The target is a bacterial very short patch repair endonuclease: MSRQRTANTAPETRLRKLLHARGLRFRTEYVVDGLPRRRVDIVFTRVRLAVLVDGCFWHGCPEHCVTPKSNTAWWTAKIQTNRQRDRDTDARLAALGWSVLRIWEHTPPESAADTVERAYRALID

The starting binder is a nanobody (VHH): QLQLVESGGGLVQPGGSLRLSCAASGFTFSDRYDAWVRQPHGKGLEYIATIKSDGDRKWYSDSVKGRFTISRDNAKNTLYLQMNSLKPEDTAMYYCARLAETFFIWRMAYKGQGTQVTVSS

Structure prediction before any mutation:
């Protein structure tokens, strides 16, 4: 079965392919000890680097977050709740000795991969 | 140069209370979080509690929720951990830590030398 065009791919999938092509070794969908209800999108266990890819709408991306006209108070509270949960997750991971990197899904895949690789290399150096 | 010095540890009976202090010196960074972690002998670090620098957000591990309270005094640049209803499994070296974000990376930027808490009859 052949494909004629590249379908839209999840930003995380594109990032993982670029990281793999660069020779980086990582785990995906990783559950960190001490934080059993939170999956981390990409983990480099050697250097304890946790990478999380945030969706633009639910995480309050400045460039793509559009609050719907109806039920504005509900949507604002929902986005604020997601931001607070994100900060809690980051703080818990950091307190457990992880370096935590968040990347917006709208980040161009090559730029995201550059950022992740730079963070990884700084931690092994 | 930021330094963190913990104090207030000691020997206490089960059910007792202790208040740990963490004195910080050096420049204060904005949008930072402070934490308490502990290390039982021969084991890895265990997360205890986190507080945002302005004091409006606090988080606790399930093992201490309801018994421990994290707080801070910004005027004294001091972090506290009030520990009540202490149990033998709370025995550990307790560290305060400054969490920071630099260019999208959150990590433990500073950790103190620790103060020992021993809960034993």

The site is mainly a helical stretch of the target, from Gln84 to Leu96, together with the neighbouring strand at Ser99 to Leu101 and nearby Ala119. It offers charged side chains (Arg87, Asp88, Asp90 and Arg92) beside a low, nonpolar patch formed by Ala91, Ala94 and Ala95.

The structures and binding effects described here, however plausible, are computed rather than measured. Residues are numbered sequentially along each chain, not by an antibody scheme. Each round compares one swap in the binder with the baseline, the best design so far.

## Round 1: Leu99 to Tyr

Binder Leu99 rests against the target's alanine patch. Replacing it with Tyr is predicted to be deleterious, so Leu stays. The variant cannot be placed on the target with confidence, which leaves its contacts unknown. A long, rigid ring may fit poorly where a compact branched side chain meets the helix.

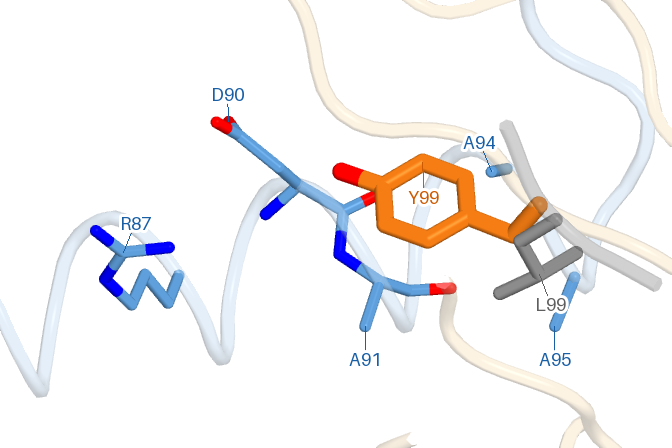
Leu99 to Tyr, with the old side chain in gray, the new one in orange, and target Arg87, Asp90, Ala91, Ala94 and Ala95 in blue. Here and below, any dashes link polar atoms that lie close in one sampled model; the description keeps to bonds found in a majority of the models.

## Round 2: Trp106 to Ser

Binder Trp106 lies against target Asp90 and Val100, and its backbone hydrogen-bonds to that of Val100. The swap to Ser has a deleterious predicted effect and is dropped. No reliable binding arrangement emerges. Ser has the same backbone groups, but the large indole ring may be what holds them in position.

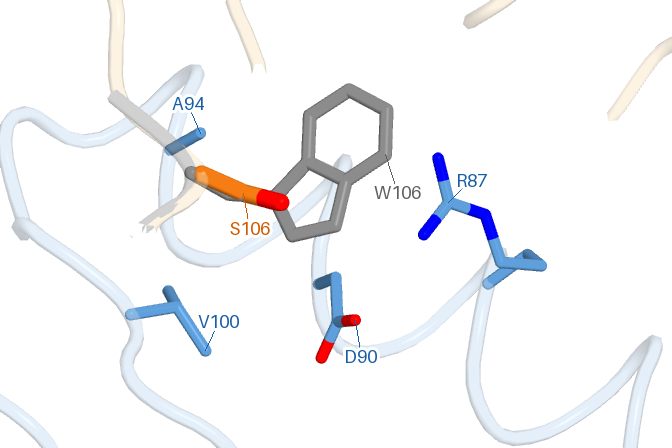
Trp106 to Ser, with target Arg87, Asp90, Ala94 and Val100.

## Round 3: Leu99 to Lys

Lys takes the place of binder Leu99 over target Ala91, Ala94 and Ala95. This is predicted to be strongly deleterious, and the baseline stands. The modelled complex is uncertain, but a likely cost is burying a charge against methyl groups that cannot compensate for the water it loses.

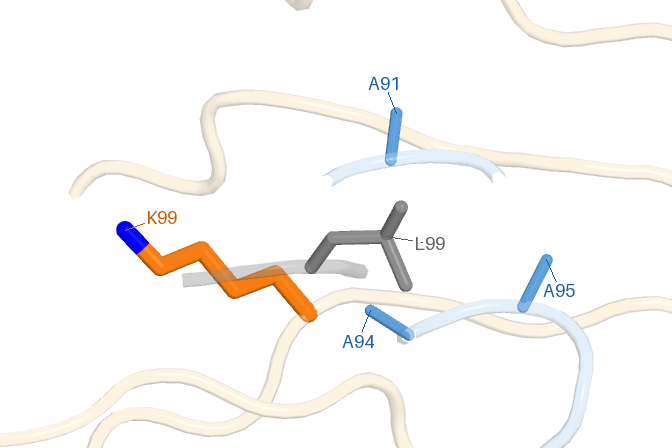
Leu99 to Lys, with target Ala91, Ala94 and Ala95.

## Round 4: Trp59 to Arg

Binder Trp59 both presses against target Asp88 and hydrogen-bonds to it. With Arg here, the prediction is strongly deleterious, so Trp is retained. The variant has no dependable docked position. Although Arg could in principle pair with Asp88, it gives up the broad ring and may be repelled by target Arg87 and Arg92.

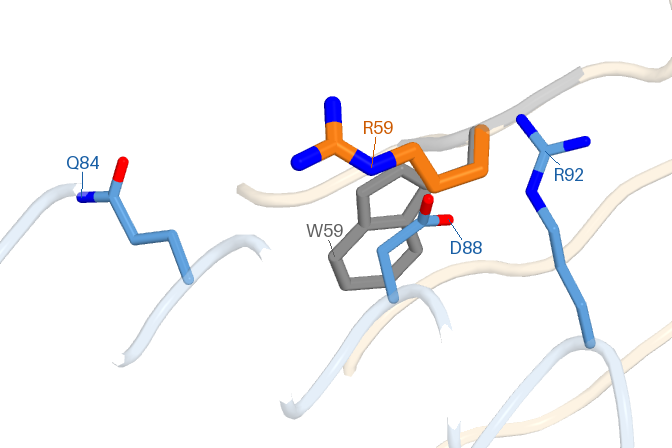
Trp59 to Arg, laid onto the baseline's pose, with target Gln84, Asp88 and Arg92.

## Round 5: Trp106 to Asn

Binder Trp106, the partner of target Asp90 and Val100, now becomes Asn. The swap is predicted to be deleterious and is set aside. Where this variant sits is unclear. As with Ser, a small polar side chain probably cannot replace the ring's packing surface.

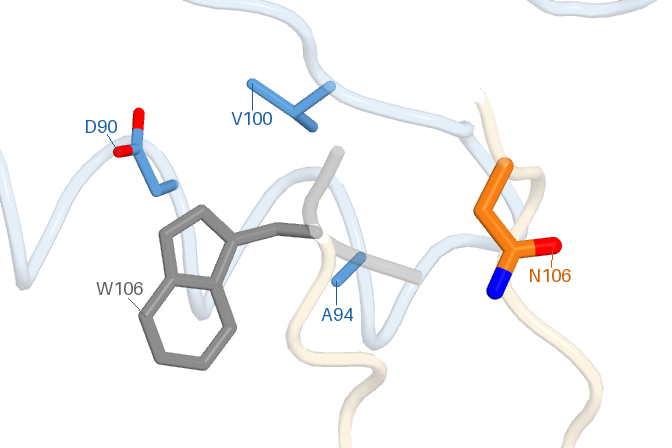
Trp106 to Asn, overlaid on the baseline's pose, with target Asp90, Ala94 and Val100.

## Round 6: Phe103 to Leu

Binder Phe103 makes no consistent contact with the target. Changing it to Leu is predicted to be roughly neutral, and the baseline keeps Phe. Leu finds no lasting partner either, suggesting that the interface does not depend on this ring.

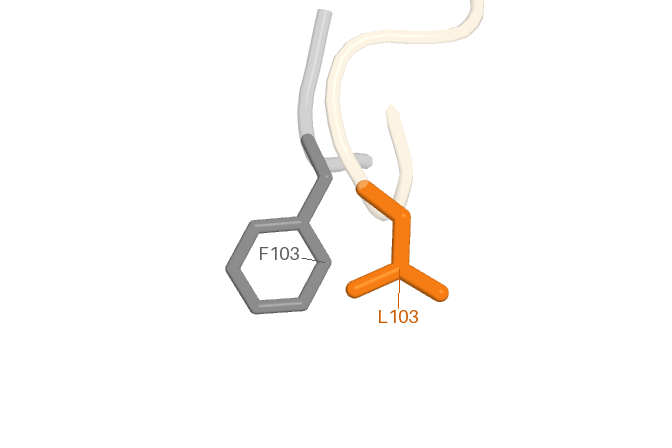
Phe103 to Leu, with no target residue close enough to draw.

## Round 7: Arg57 to Glu

Binder Arg57 leans on target Gln84, and swapping it for Glu reverses its charge. The change is predicted to be beneficial, and Glu57 enters the baseline.

Glu57 forms a salt bridge with target Arg87. Elsewhere, binder Trp59 gains packing against Arg87, while binder Trp106 loses its packing against target Val100. The likely source of the gain is that an attractive charge replaces a repulsive one near Arg87.

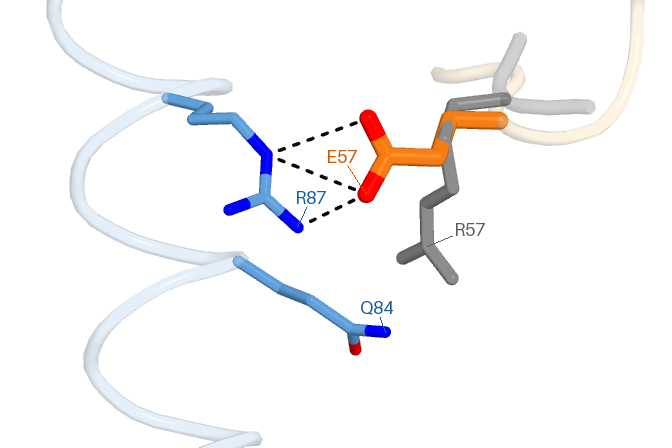
Arg57 to Glu, with target Gln84 and Arg87.

## Round 8: Glu101 to Lys

Binder Glu101, which has no stable partner on the target, becomes Lys. The predicted effect is beneficial, so Lys101 is carried forward with Glu57. Lys has no stable partner either, and contacts do not explain the result. Longer-range electrostatics or a shift in loop conformation could contribute.

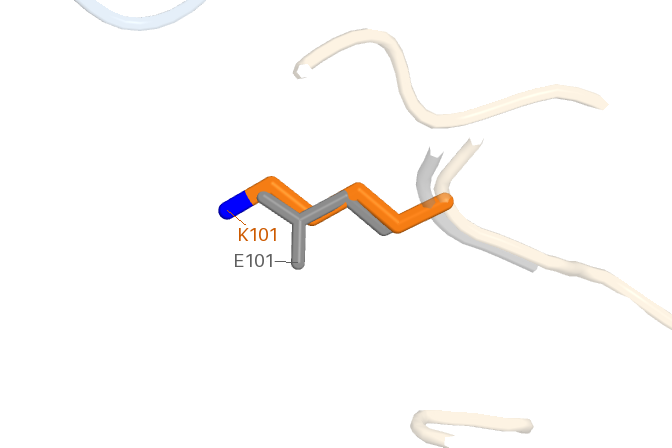
Glu101 to Lys, with no target residue within drawing range.

## Round 9: Arg32 to Tyr

Binder Arg32 does not regularly touch the target. Tyr in its place is predicted to be beneficial and joins Glu57 and Lys101 in the baseline. It adds no persistent contact to account for the gain, though it might help organize the binder's own loops.

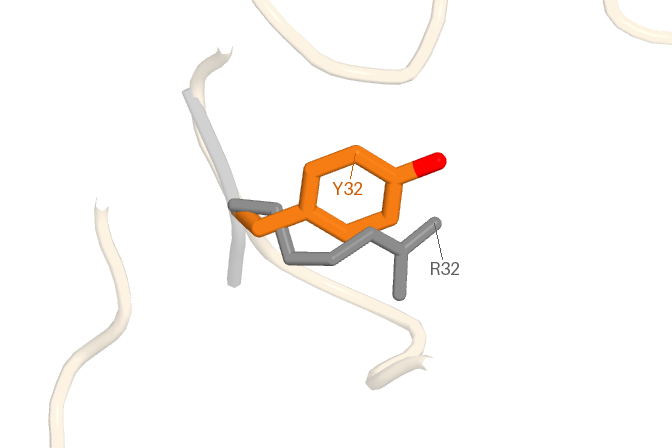
Arg32 to Tyr, with no target residue near enough to show.

## Round 10: Asp56 to Ser

Binder Asp56 sits next to Glu57 but has no sustained target contact. Swapping it for Ser comes out about neutral in the prediction, and Asp remains. Ser does not engage the target either, so the charge here seems to matter little.

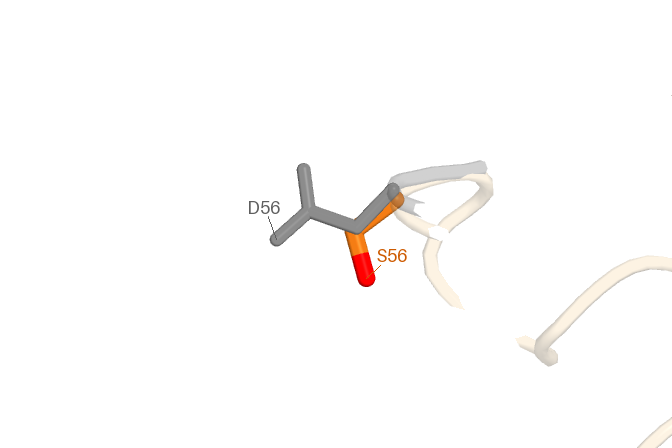
Asp56 to Ser, with no target residue close enough to appear.

## Round 11: Leu99 to Asp

Asp replaces binder Leu99 on the target's alanine patch. The swap is predicted to be strongly deleterious and is not kept. No trustworthy complex results. Since both Lys and Asp fare badly, and bulky Tyr also loses ground, the patch appears to prefer a nonpolar side chain of moderate size.

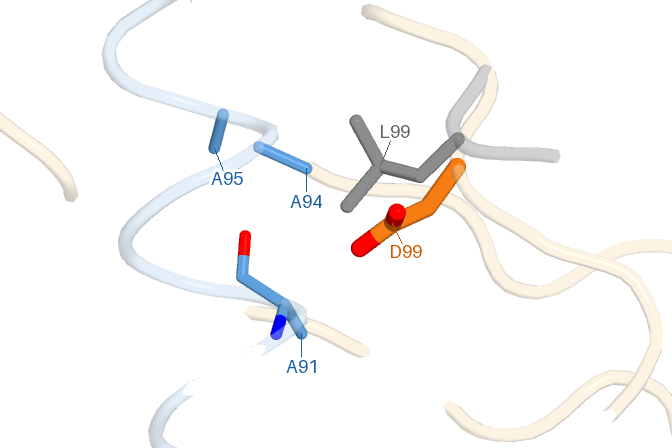
Leu99 to Asp, laid onto the baseline's pose, with target Ala91, Ala94 and Ala95.

## Round 12: Met108 to Arg

Binder Met108 nestles against target Ala95. Arg at this position is predicted to be strongly deleterious, leaving the baseline unchanged. The variant's placement is too uncertain to assign contacts. Met108 shares Ala95 with binder Leu99, so the problem may again be a charge pushed into nonpolar packing.

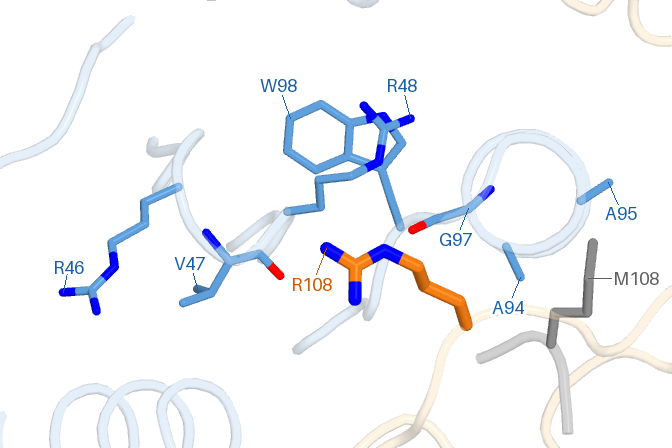
Met108 to Arg, with target residues including Arg46, Arg48, Ala94, Ala95 and Trp98.

## Round 13: Glu57 to Ser

Binder Glu57, which lies along target Arg87 and forms a salt bridge with it, is changed to Ser. The prediction is deleterious, and Glu stays. Ser only grazes target Gln84, and the bridge is gone. This suggests that Glu contributes an attraction of its own, beyond removing the original Arg.

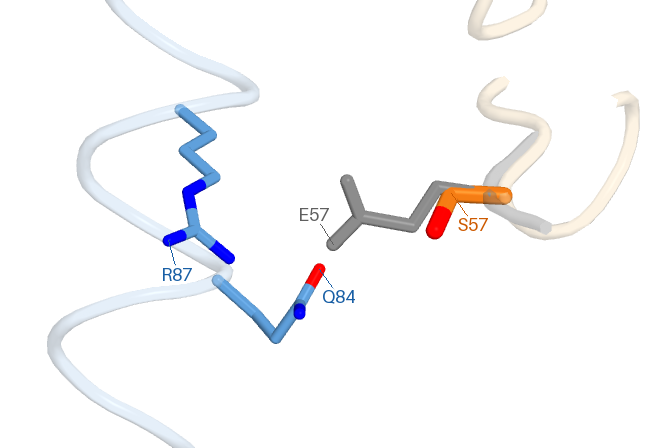
Glu57 to Ser, with target Gln84 and Arg87.

## Round 14: Trp106 to Leu

In the current baseline, binder Trp106 contacts target Asp90 and keeps its backbone hydrogen bond to Val100. A swap to Leu is predicted to be strongly deleterious, so Trp remains. The variant settles into no convincing position. Taken with Ser and Asn, this implies that nonpolar character alone is insufficient, and that the indole's size and flat shape matter.

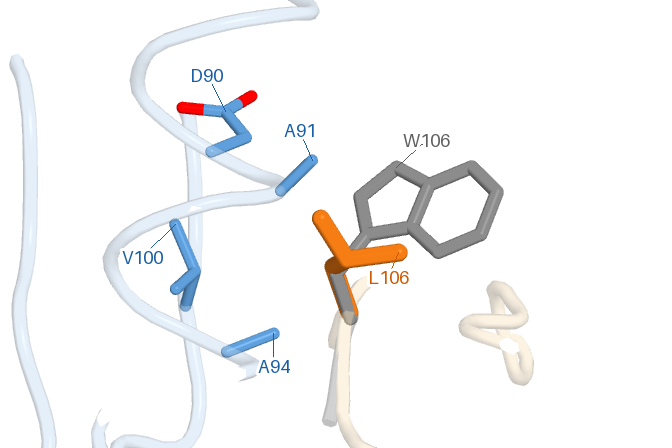
Trp106 to Leu, with target Asp90, Ala91, Ala94 and Val100.

## Round 15: Trp59 to Glu

Binder Trp59 now lies across target Arg87 and Asp88. Exchanging it for Glu has a deleterious predicted effect, and the baseline holds.

Glu59 forms a salt bridge with target Arg92, but it also sits against Asp88, bringing like charges together. Binder Thr50 loses its contact with target Ala91 as well. The new bridge apparently cannot repay these costs and the loss of the ring.

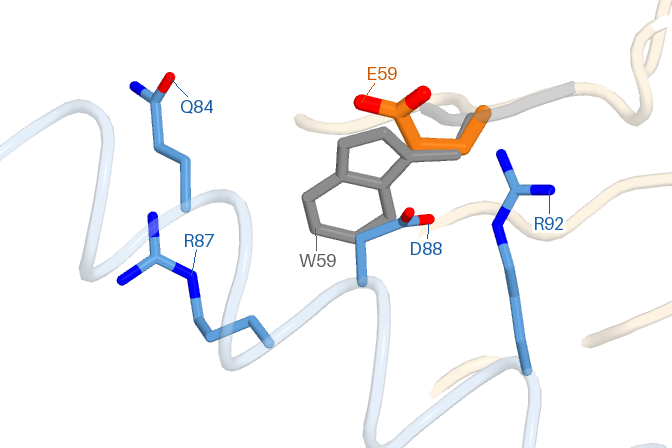
Trp59 to Glu, with target Gln84, Arg87, Asp88 and Arg92.

## What this target wants

The best design of the series carries Tyr32, Glu57 and Lys101: QLQLVESGGGLVQPGGSLRLSCAASGFTFSDYYDAWVRQPHGKGLEYIATIKSDGDEKWYSDSVKGRFTISRDNAKNTLYLQMNSLKPEDTAMYYCARLAKTFFIWRMAYKGQGTQVTVSS

It is predicted to bind far better than the starting design, and its modelled interface is moderately confident.

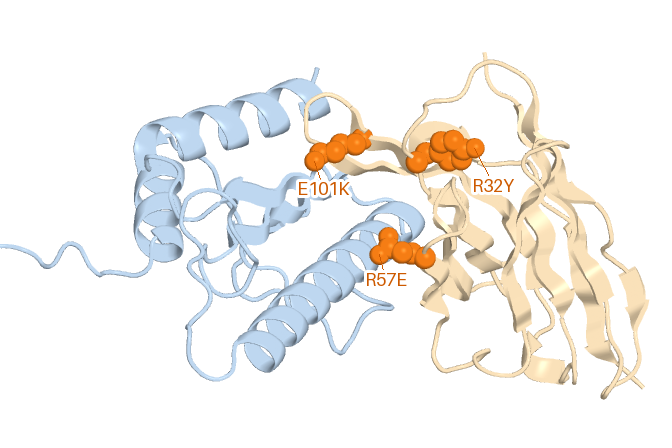
The whole final complex, with the target in pale blue, the binder in pale orange, and the changed side chains Tyr32, Glu57 and Lys101 as orange spheres.

The predictions favor nonpolar cover for the target's alanine patch, supplied by binder Leu99 and Met108. They also favor Trp at binder position 106, against target Asp90 and backbone-bonded to Val100. On the charged part of the helix, they prefer binder Trp59 across target Arg87 and Asp88, with the acidic binder Glu57 paired to Arg87.

Binder Val37, Tyr47, Thr50 and Ile105 add packing, and the backbone of Tyr60 hydrogen-bonds to target Arg92, but no swap tests these positions. Away from direct contact, binder Tyr32 and Lys101 are favored for unclear reasons, while the swaps at 56 and 103 make little difference.

The binder changes to avoid, on these predictions, are a charge or a bulky ring at 99, Arg at 108, smaller side chains at 106, loss of the acid at 57, and either charge in place of Trp59.